# Designing a nanobody against a winged helix-turn-helix regulator

The target is a winged helix-turn-helix transcriptional regulator from a Candidatus Aenigmatarchaeota archaeon.

Target sequence: MVRRLKDNGKKEKIIAVLEKHPEGLTMKEIAKAIGMHRINVSKYIYELIGAGIVKERTIGSAKLCYLKKVKEDG

Starting nanobody, numbered sequentially along the chain: QVQLQESGGGLVQPGGSLRLSCAASGSISSNYLTGWYRQAPGKQREPVAISYLRGSTSYAEPVKGRFTISRDNAQNKVYLQMNSLKPEDTAVYYCWLFDVSSLAPSWGQGTQVTVSS

The two are predicted to dock like this:
């Protein structure tokens, strides 16, 4: 059985939680905040990265996801 | 797909102000990011201001403190208030909407802003 409703507001929820955390969150933290399984979070995050809305940055051993900010020297 | 039309551009002296407006052809839902980009002659189009879903904003460093993005969902309009204008602000300014659910951007056709004495 295939569920084809890919976005029941999940991307909007991810963006809304990242908006509250300009420092970034890990995918585990995002999953906890919006009540989503970690496997599904990574899919939406990479779609949002591909669309140029979210960035991922490695700091130490952590991968932080955050909303792409307007930068003069990006 | 939403169609966008900018207005409010023109010729202004340094230190002057302009308010750009962007009219959307359809309802601006709470699921749209909004923004303004600009393109100066010979340069790539660059973001100037972005407004996120819950009202957080981000501005390019050269315009911080001088430009303010806002929107009026009831009238389906986005605004850019530009104060203390400088010659380096001369560019075509484009309105931008991003539909988060479809991952689809919409662009306006641009309005010219020229800052010159």
């Amino acid at each position: 059985m295939v569920r084809r409703l890919k976005d029941n507001g999940k991307k909007e929820k991810i963006i809304a939680v990242l908006e509250k955390h300009p420092e970034g969150l890990t995918m585990k933290e995002i999953a906890k905040a919006i009540g989503m399984h970690r496997i599904n979070v990574s899919k939406y995050i990479y779609e949002l990265i591909g669309a140029g809305i979210v960035k991922e940055r490695t700091i130490g051993s952590a991968k932080l996801c955050y909303l792409k900010k307007v930068k003069e020297d990006g | 797909q939403v169609q966008l039309q900018e207005s409010g551009g023109g010729l202004v002296q340094p230190g002057g102000s302009l308010r750009l407006s962007c009219a959307a052809s359809g309802s601006i839902s709470s699921n749209y990011l909004t923004g303004w980009y600009r393109q100066a002659p010979g340069k790539q189009r660059e973001p100037v201001a972005i407004s996120y879903l819950r009202g957080s904003t981000s501005y390019a460093e050269p315009v911080k403190g001088r430009f303010t993005i806002s929107r009026d969902n009831a009238q389906n309009k986005v605004y850019l208030q530009m104060n203390s204008l400088k010659p380096e602000d001369t560019a075509v300014y484009y309105c931008w909407l991003f539909d988060v659910s479809s991952l689809a951007p919409s662009w306006g056709q641009g309005t010219q802003v020229t800052v010159s004495s």

Every structure and binding effect described here is predicted by computation rather than measured.

1. Q: What does p.Ser101Lys do in the binder's CDR3 loop? A: It is predicted to be helpful, and the variant becomes the incumbent, the design that further substitutions build on. The backbone hydrogen bond to target Lys11 persists, and the longer side chain now rests against target Glu12, although binder Val100 loses touch with Lys11. A positive charge beside that glutamate may explain the gain.

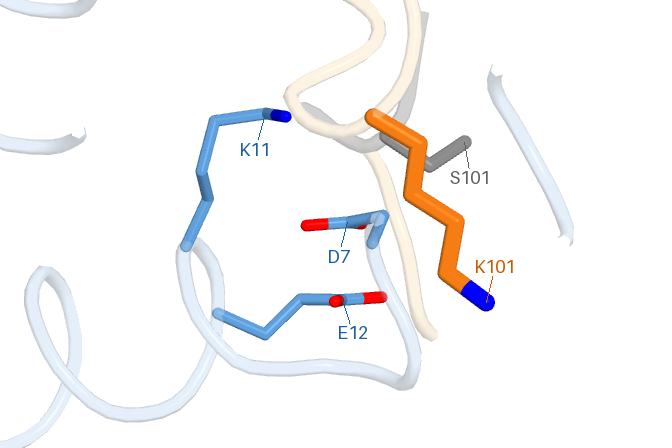
The p.Ser101Lys substitution, with the old side chain in gray, the new in orange, and target Asp7, Lys11 and Glu12 in blue. These views use one predicted model apiece and draw its polar contacts as dashes; the text goes by what most predictions agree on, which may be fewer bonds.

2. Q: How do p.Tyr59Met in CDR2 and p.Leu103Trp in CDR3 fare? A: The variant is expected to be a weaker binder than the incumbent. Tryptophan keeps leucine's contacts with target Lys11, Glu47 and Ala51 and adds Leu48 and Ile53. However, binder Phe98 leaves target Ala51, and binder Lys101 loses its hydrogen bond, perhaps through crowding. Binder position 59 only grazes the target either way.

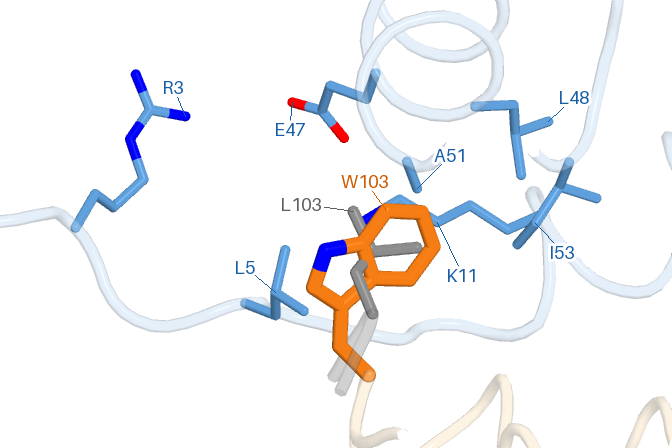
The p.Leu103Trp substitution among target Lys11, Glu47, Leu48, Ala51 and Ile53.

3. Q: What about p.Tyr52Met, p.Ser58Phe and p.Lys101Arg? A: The predicted effect is strongly negative, and no reliable complex emerges. In the incumbent's CDR2, Tyr52 and Ser58 hydrogen-bond to the target backbone at Lys68 and Val70, respectively. Neither replacement has a hydroxyl, which may matter more than the charge-preserving change in CDR3.

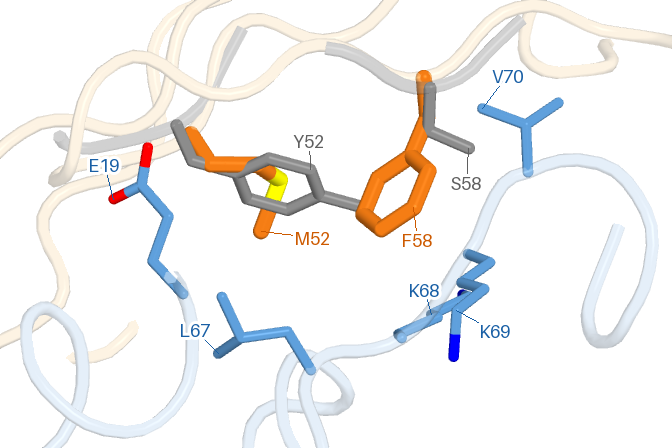
Substitutions p.Ser58Phe and p.Tyr52Met, overlaid on the incumbent's pose near target Glu19, Leu67, Lys68 and Val70.

4. Q: What happens with p.Leu53Pro and p.Ser58Asp? A: This pair is far inferior by the score, and its placement is uncertain. Binder Leu53 normally lies against target Glu12 and Ile15 while its backbone hydrogen-bonds to Glu19. Proline lacks an amide hydrogen and restricts the loop, so it could disrupt that arrangement, though aspartate may also contribute.

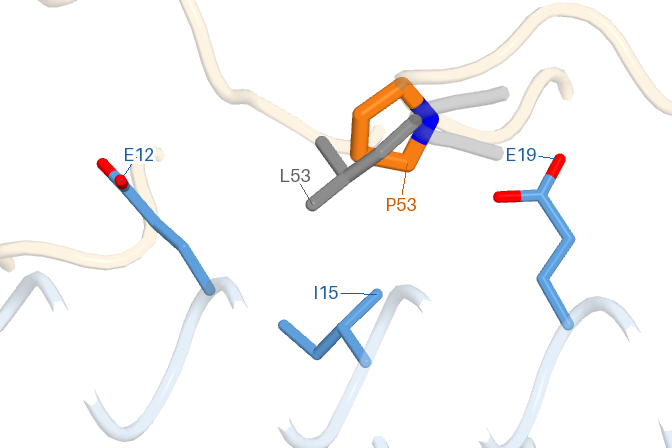
The p.Leu53Pro substitution beside target Glu12, Ile15 and Glu19.

5. Q: How does the binder respond to p.Ser58Leu with p.Tyr59Gly? A: It is expected to be a much weaker binder, with no dependable docking geometry. Leucine cannot reproduce serine's side-chain hydrogen bond to target Val70. Binder Tyr59 hardly reaches the target, but a flexible glycine there might loosen the neighboring strand.

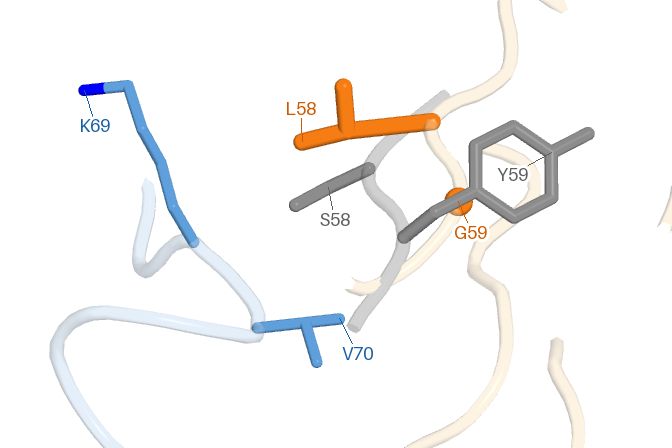
Substitutions p.Ser58Leu and p.Tyr59Gly on the incumbent's pose, with target Lys69 and Val70.

6. Q: What follows from p.Leu33Ser, p.Leu53Tyr and p.Ser58Gly? A: Together they are predicted to be very harmful, leaving the binding mode unresolved. Serine shrinks the CDR1 side chain that meets target Ile53, tyrosine brings a bulky ring toward target Glu12 and Ile15, and glycine removes the hydroxyl facing target Val70. Any of these could be responsible.

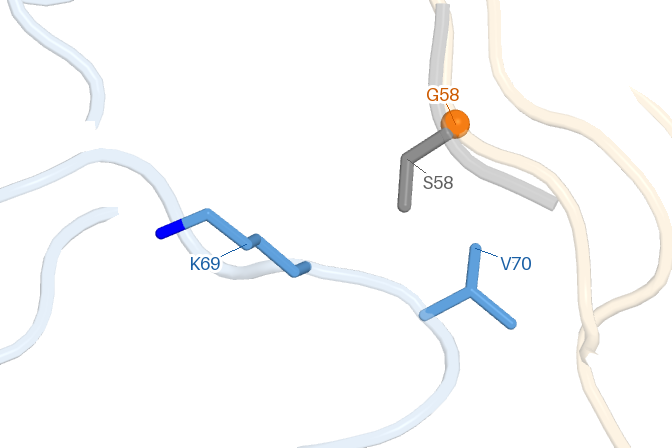
The p.Ser58Gly substitution on the incumbent's pose, beside target Lys69 and Val70.

7. Q: What is the effect of p.Arg54Leu and p.Pro105Ser? A: The predicted effect is positive, and both enter the incumbent. Binder Arg54 sits close to target Lys20, pairing like charges. Leucine keeps the contacts with target Ala16 and Glu19, including the backbone hydrogen bond, and also settles against Lys20. Relief of repulsion is a plausible reason, although position 105, which has no stable target contact before or after, could affect CDR3's shape.

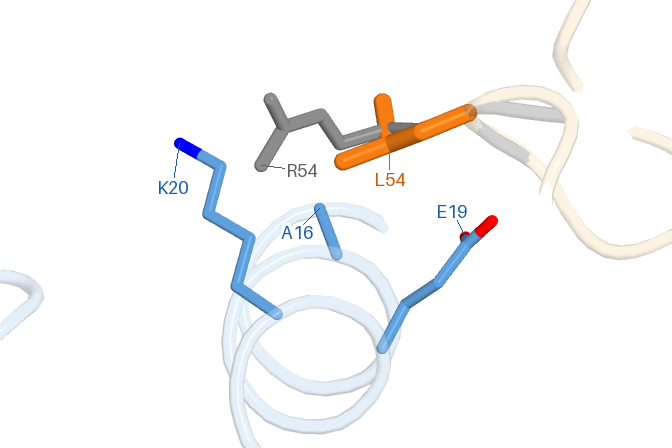
The p.Arg54Leu substitution facing target Ala16, Glu19 and Lys20.

8. Q: How do p.Leu33Ile, p.Ser58Asn and p.Val100Ile perform? A: The variant is superior by the score and becomes the incumbent. Binder Ile33 still meets target Ile53, and Ile100 still covers target Lys11, Glu12 and Ile15. Asn58 preserves the hydrogen bond to target Val70 while also pressing against it. Elsewhere, binder Asn31 and Ile50 gain contact with target Glu12 and Lys69, respectively, while binder Lys101 and Leu103 release target Glu12 and Glu47. The overall fit may be snugger, but no single substitution can claim the credit.

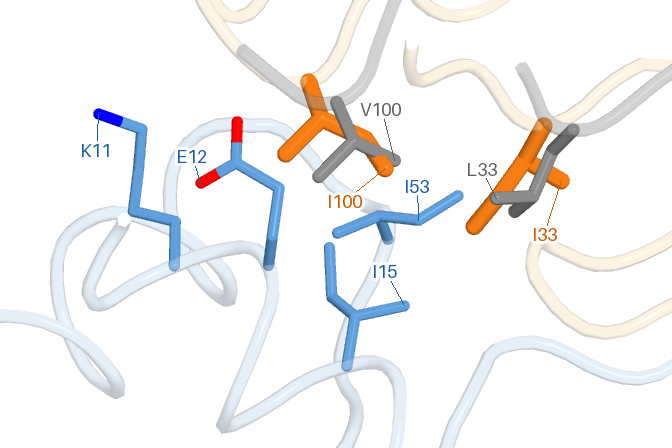
Substitutions p.Val100Ile and p.Leu33Ile with target Lys11, Glu12, Ile15 and Ile53.

9. Q: What comes of p.Leu54Ala and p.Leu103Ala? A: They are predicted to be very harmful, and the complex cannot be modelled with confidence. The incumbent's Leu54 covers target Ala16, Glu19 and Lys20, and its Leu103 touches target Lys11 and Ala51. Alanine's methyl group is probably too short to replace that packing.

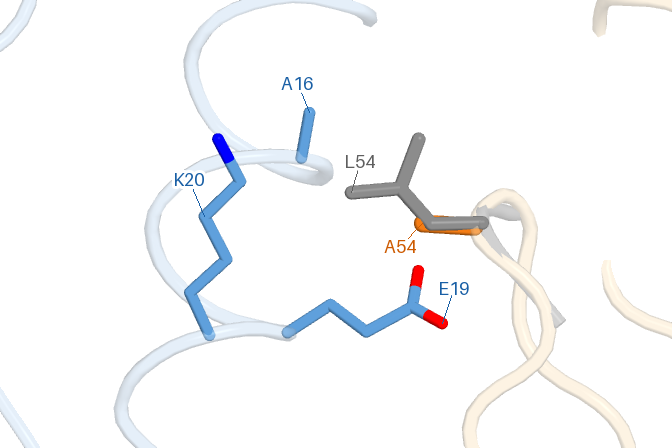
The p.Leu54Ala substitution on the incumbent's pose, near target Ala16, Glu19 and Lys20.

10. Q: And p.Ile50Glu with p.Asn58Asp? A: The variant is far inferior by the score, without a trustworthy bound structure. Acidic residues might seem suited to target Lys68 and Lys69, but binder Ile50 offers a nonpolar surface to those residues and to Val70. Partly burying new charges there may cost more than any attraction returns.

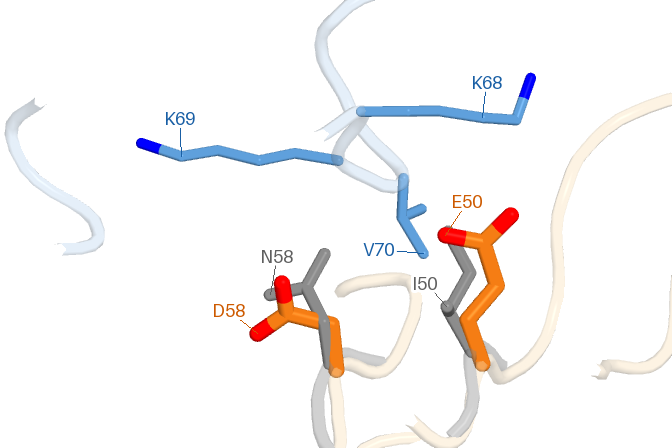
Substitutions p.Ile50Glu and p.Asn58Asp on the incumbent's pose, along target Lys68, Lys69 and Val70.

11. Q: What do p.Ile50Val, p.Leu53Phe and p.Leu103Met do together? A: Their predicted effect is strongly negative, with no convincing placement on the target. The original side chains meet the target's Lys68–Val70 loop, its Glu12 and Ile15, and its Lys11 and Ala51, respectively. All the replacements remain hydrophobic, suggesting that shape matters at one or more of these sites.

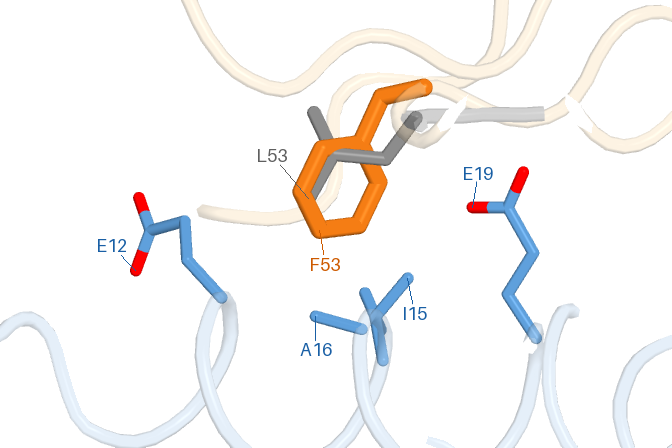
The p.Leu53Phe substitution on the incumbent's pose, with target Glu12, Ile15, Ala16 and Glu19.

12. Q: What does p.Ile50Val do alone? A: The variant is expected to be a much weaker binder. Valine, one carbon smaller, still touches target Val70 but no longer reaches Lys68 or Lys69, and the binder's framework Tyr37 loses its hydrogen bond to Lys68. New contacts from binder Ile33 to target Ile15 and binder Lys101 to target Glu12 do not compensate. Isoleucine's reach appears to secure the target loop.

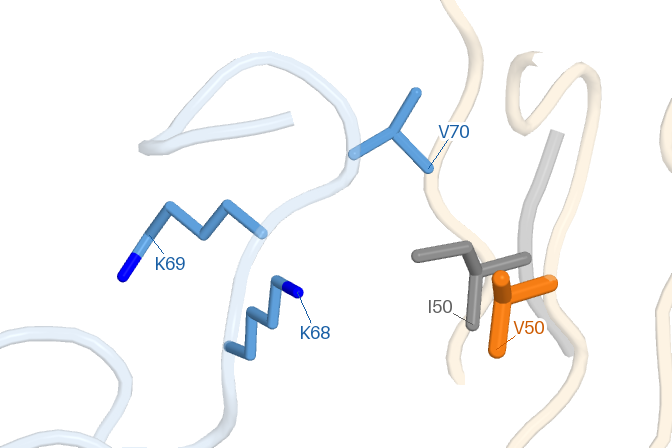
The p.Ile50Val substitution next to target Lys68, Lys69 and Val70.

13. Q: How do p.Asn31Val, p.Asn58Ser and p.Ile100Ala compare with the incumbent? A: By the score, they are far inferior. Val31 loses steady contact with target Glu12, Ser58 keeps only the hydrogen bond to target Val70, and Ala100 retains target Glu12 but gives up Lys11 and Ile15. Binder Ile50 also slips off target Lys68 and Lys69. Despite some new contacts elsewhere, thinner packing on both helix and loop is the likely cause.

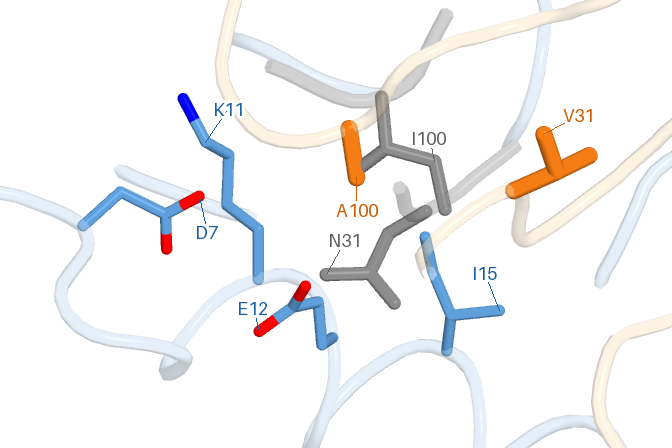
Substitutions p.Ile100Ala and p.Asn31Val near target Asp7, Lys11, Glu12 and Ile15.

14. Q: Where do p.Leu54Lys and p.Leu103Phe lead? A: The pair is predicted to be very harmful, and its bound orientation is unclear. Lysine returns a positive charge beside target Lys20, but earlier designs dock with arginine there, so repulsion alone seems insufficient. Phenylalanine may add crowding near target Lys11 and Ala51, as suspected for tryptophan.

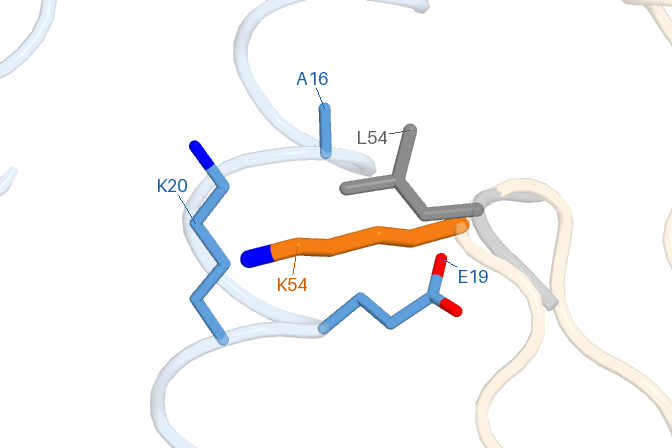
The p.Leu54Lys substitution on the incumbent's pose, opposite target Ala16, Glu19 and Lys20.

15. Q: What results from p.Asn31Ile and p.Ile100Leu? A: The predicted effect is negative. Ile31 maintains contact with target Glu12, while Leu100 keeps target Glu12 and Ile15 but misses Lys11. Binder Leu53 also parts from Glu12. Leucine's different branching may suit this helix less well, though its effect is not isolated.

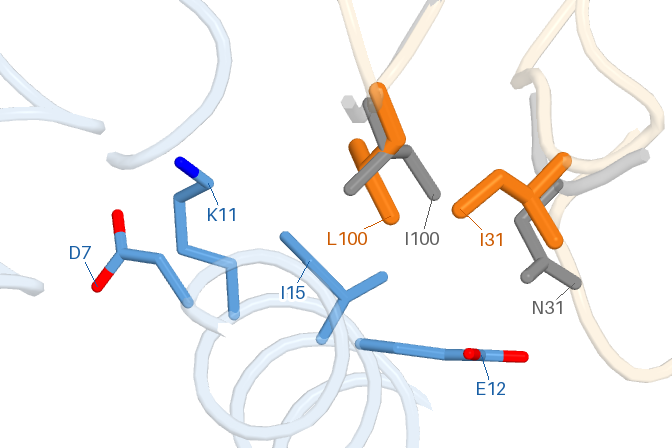
Substitutions p.Ile100Leu and p.Asn31Ile beside target Asp7, Lys11, Glu12 and Ile15.

16. Q: What about p.Tyr52Arg, p.Gly55Thr and p.Tyr59Ile, all in CDR2? A: A much weaker binder is expected, and no credible complex is found. Arginine replaces a tyrosine that lies against target Glu19 and Leu67 and hydrogen-bonds to Lys68. Threonine may strain the turn where binder Gly55 offers its backbone to Glu19. Position 59 is peripheral, but its share is unknown.

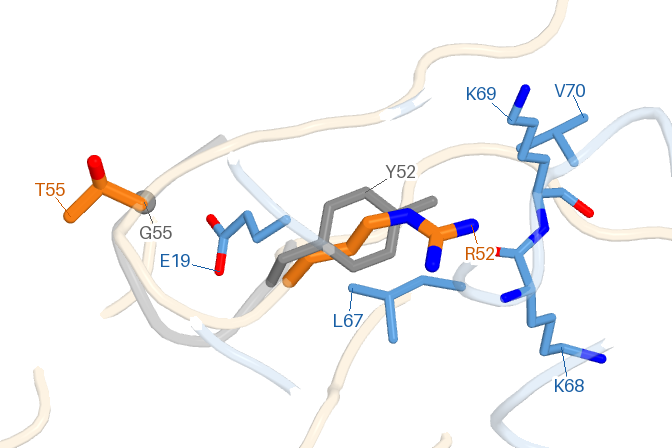
Substitutions p.Tyr52Arg and p.Gly55Thr on the incumbent's pose, with target Glu19, Leu67 and Lys68.

17. Q: How do p.Asn31Ser, p.Ile33Tyr and p.Leu54Ile fare? A: The variant is far inferior by the score. Ser31 adds a hydrogen bond to target Glu12, Tyr33 extends beyond target Ile53 to Ile15 and Leu67, and Ile54 keeps leucine's contacts. Binder Lys101 even forms a salt bridge with Glu12. Yet binder Ile50 loses target Lys68 and Lys69, and binder Tyr37 loses its bond to Lys68. These losses echo p.Ile50Val, suggesting that the grip on this loop outweighs the gains.

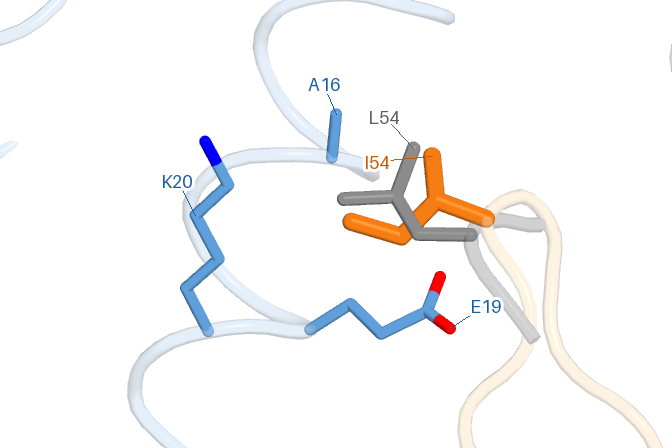
The p.Leu54Ile substitution alongside target Ala16, Glu19 and Lys20.

The best design overall is variant 8, which is expected to be a much stronger binder than the starting nanobody. It carries p.Leu33Ile, p.Arg54Leu, p.Ser58Asn, p.Val100Ile, p.Ser101Lys and p.Pro105Ser, and its interface is predicted with confidence.

Final sequence: QVQLQESGGGLVQPGGSLRLSCAASGSISSNYITGWYRQAPGKQREPVAISYLLGSTNYAEPVKGRFTISRDNAQNKVYLQMNSLKPEDTAVYYCWLFDIKSLASSWGQGTQVTVSS

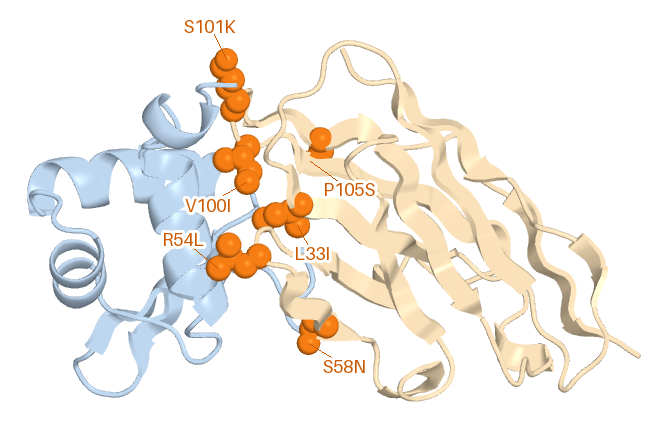
The final complex, with the target in pale blue, the binder in pale orange and side chains that differ from the start as orange spheres.

Along the target's Leu67–Val70 stretch, the predictions favor isoleucine at binder position 50, supported by hydrogen bonds from the binder's Tyr37, Tyr52 and Asn58. Ile50 has the clearest evidence, since shortening it alone carries a large predicted cost. Most other preferences are inferred from combined substitutions.

On the target's Lys11–Lys20 helix, they favor aliphatic packing from binder Leu53, Leu54 and Ile100, with lysine at position 101 and a CDR2 backbone that hydrogen-bonds to target Glu19 from positions 53 to 56. Binder Ile33, Trp96, Phe98 and Leu103 supply hydrophobic cover for target Ala51 and Ile53.

The predictions argue against shrinking the binder's aliphatic side chains, adding aromatic bulk at 33, 53 or 103, placing acids at 50 or 58, putting positive charge at 54, or disturbing the CDR2 turn. Extra contacts do not appear to pay when they come at the expense of the hold on target Lys68 and Lys69.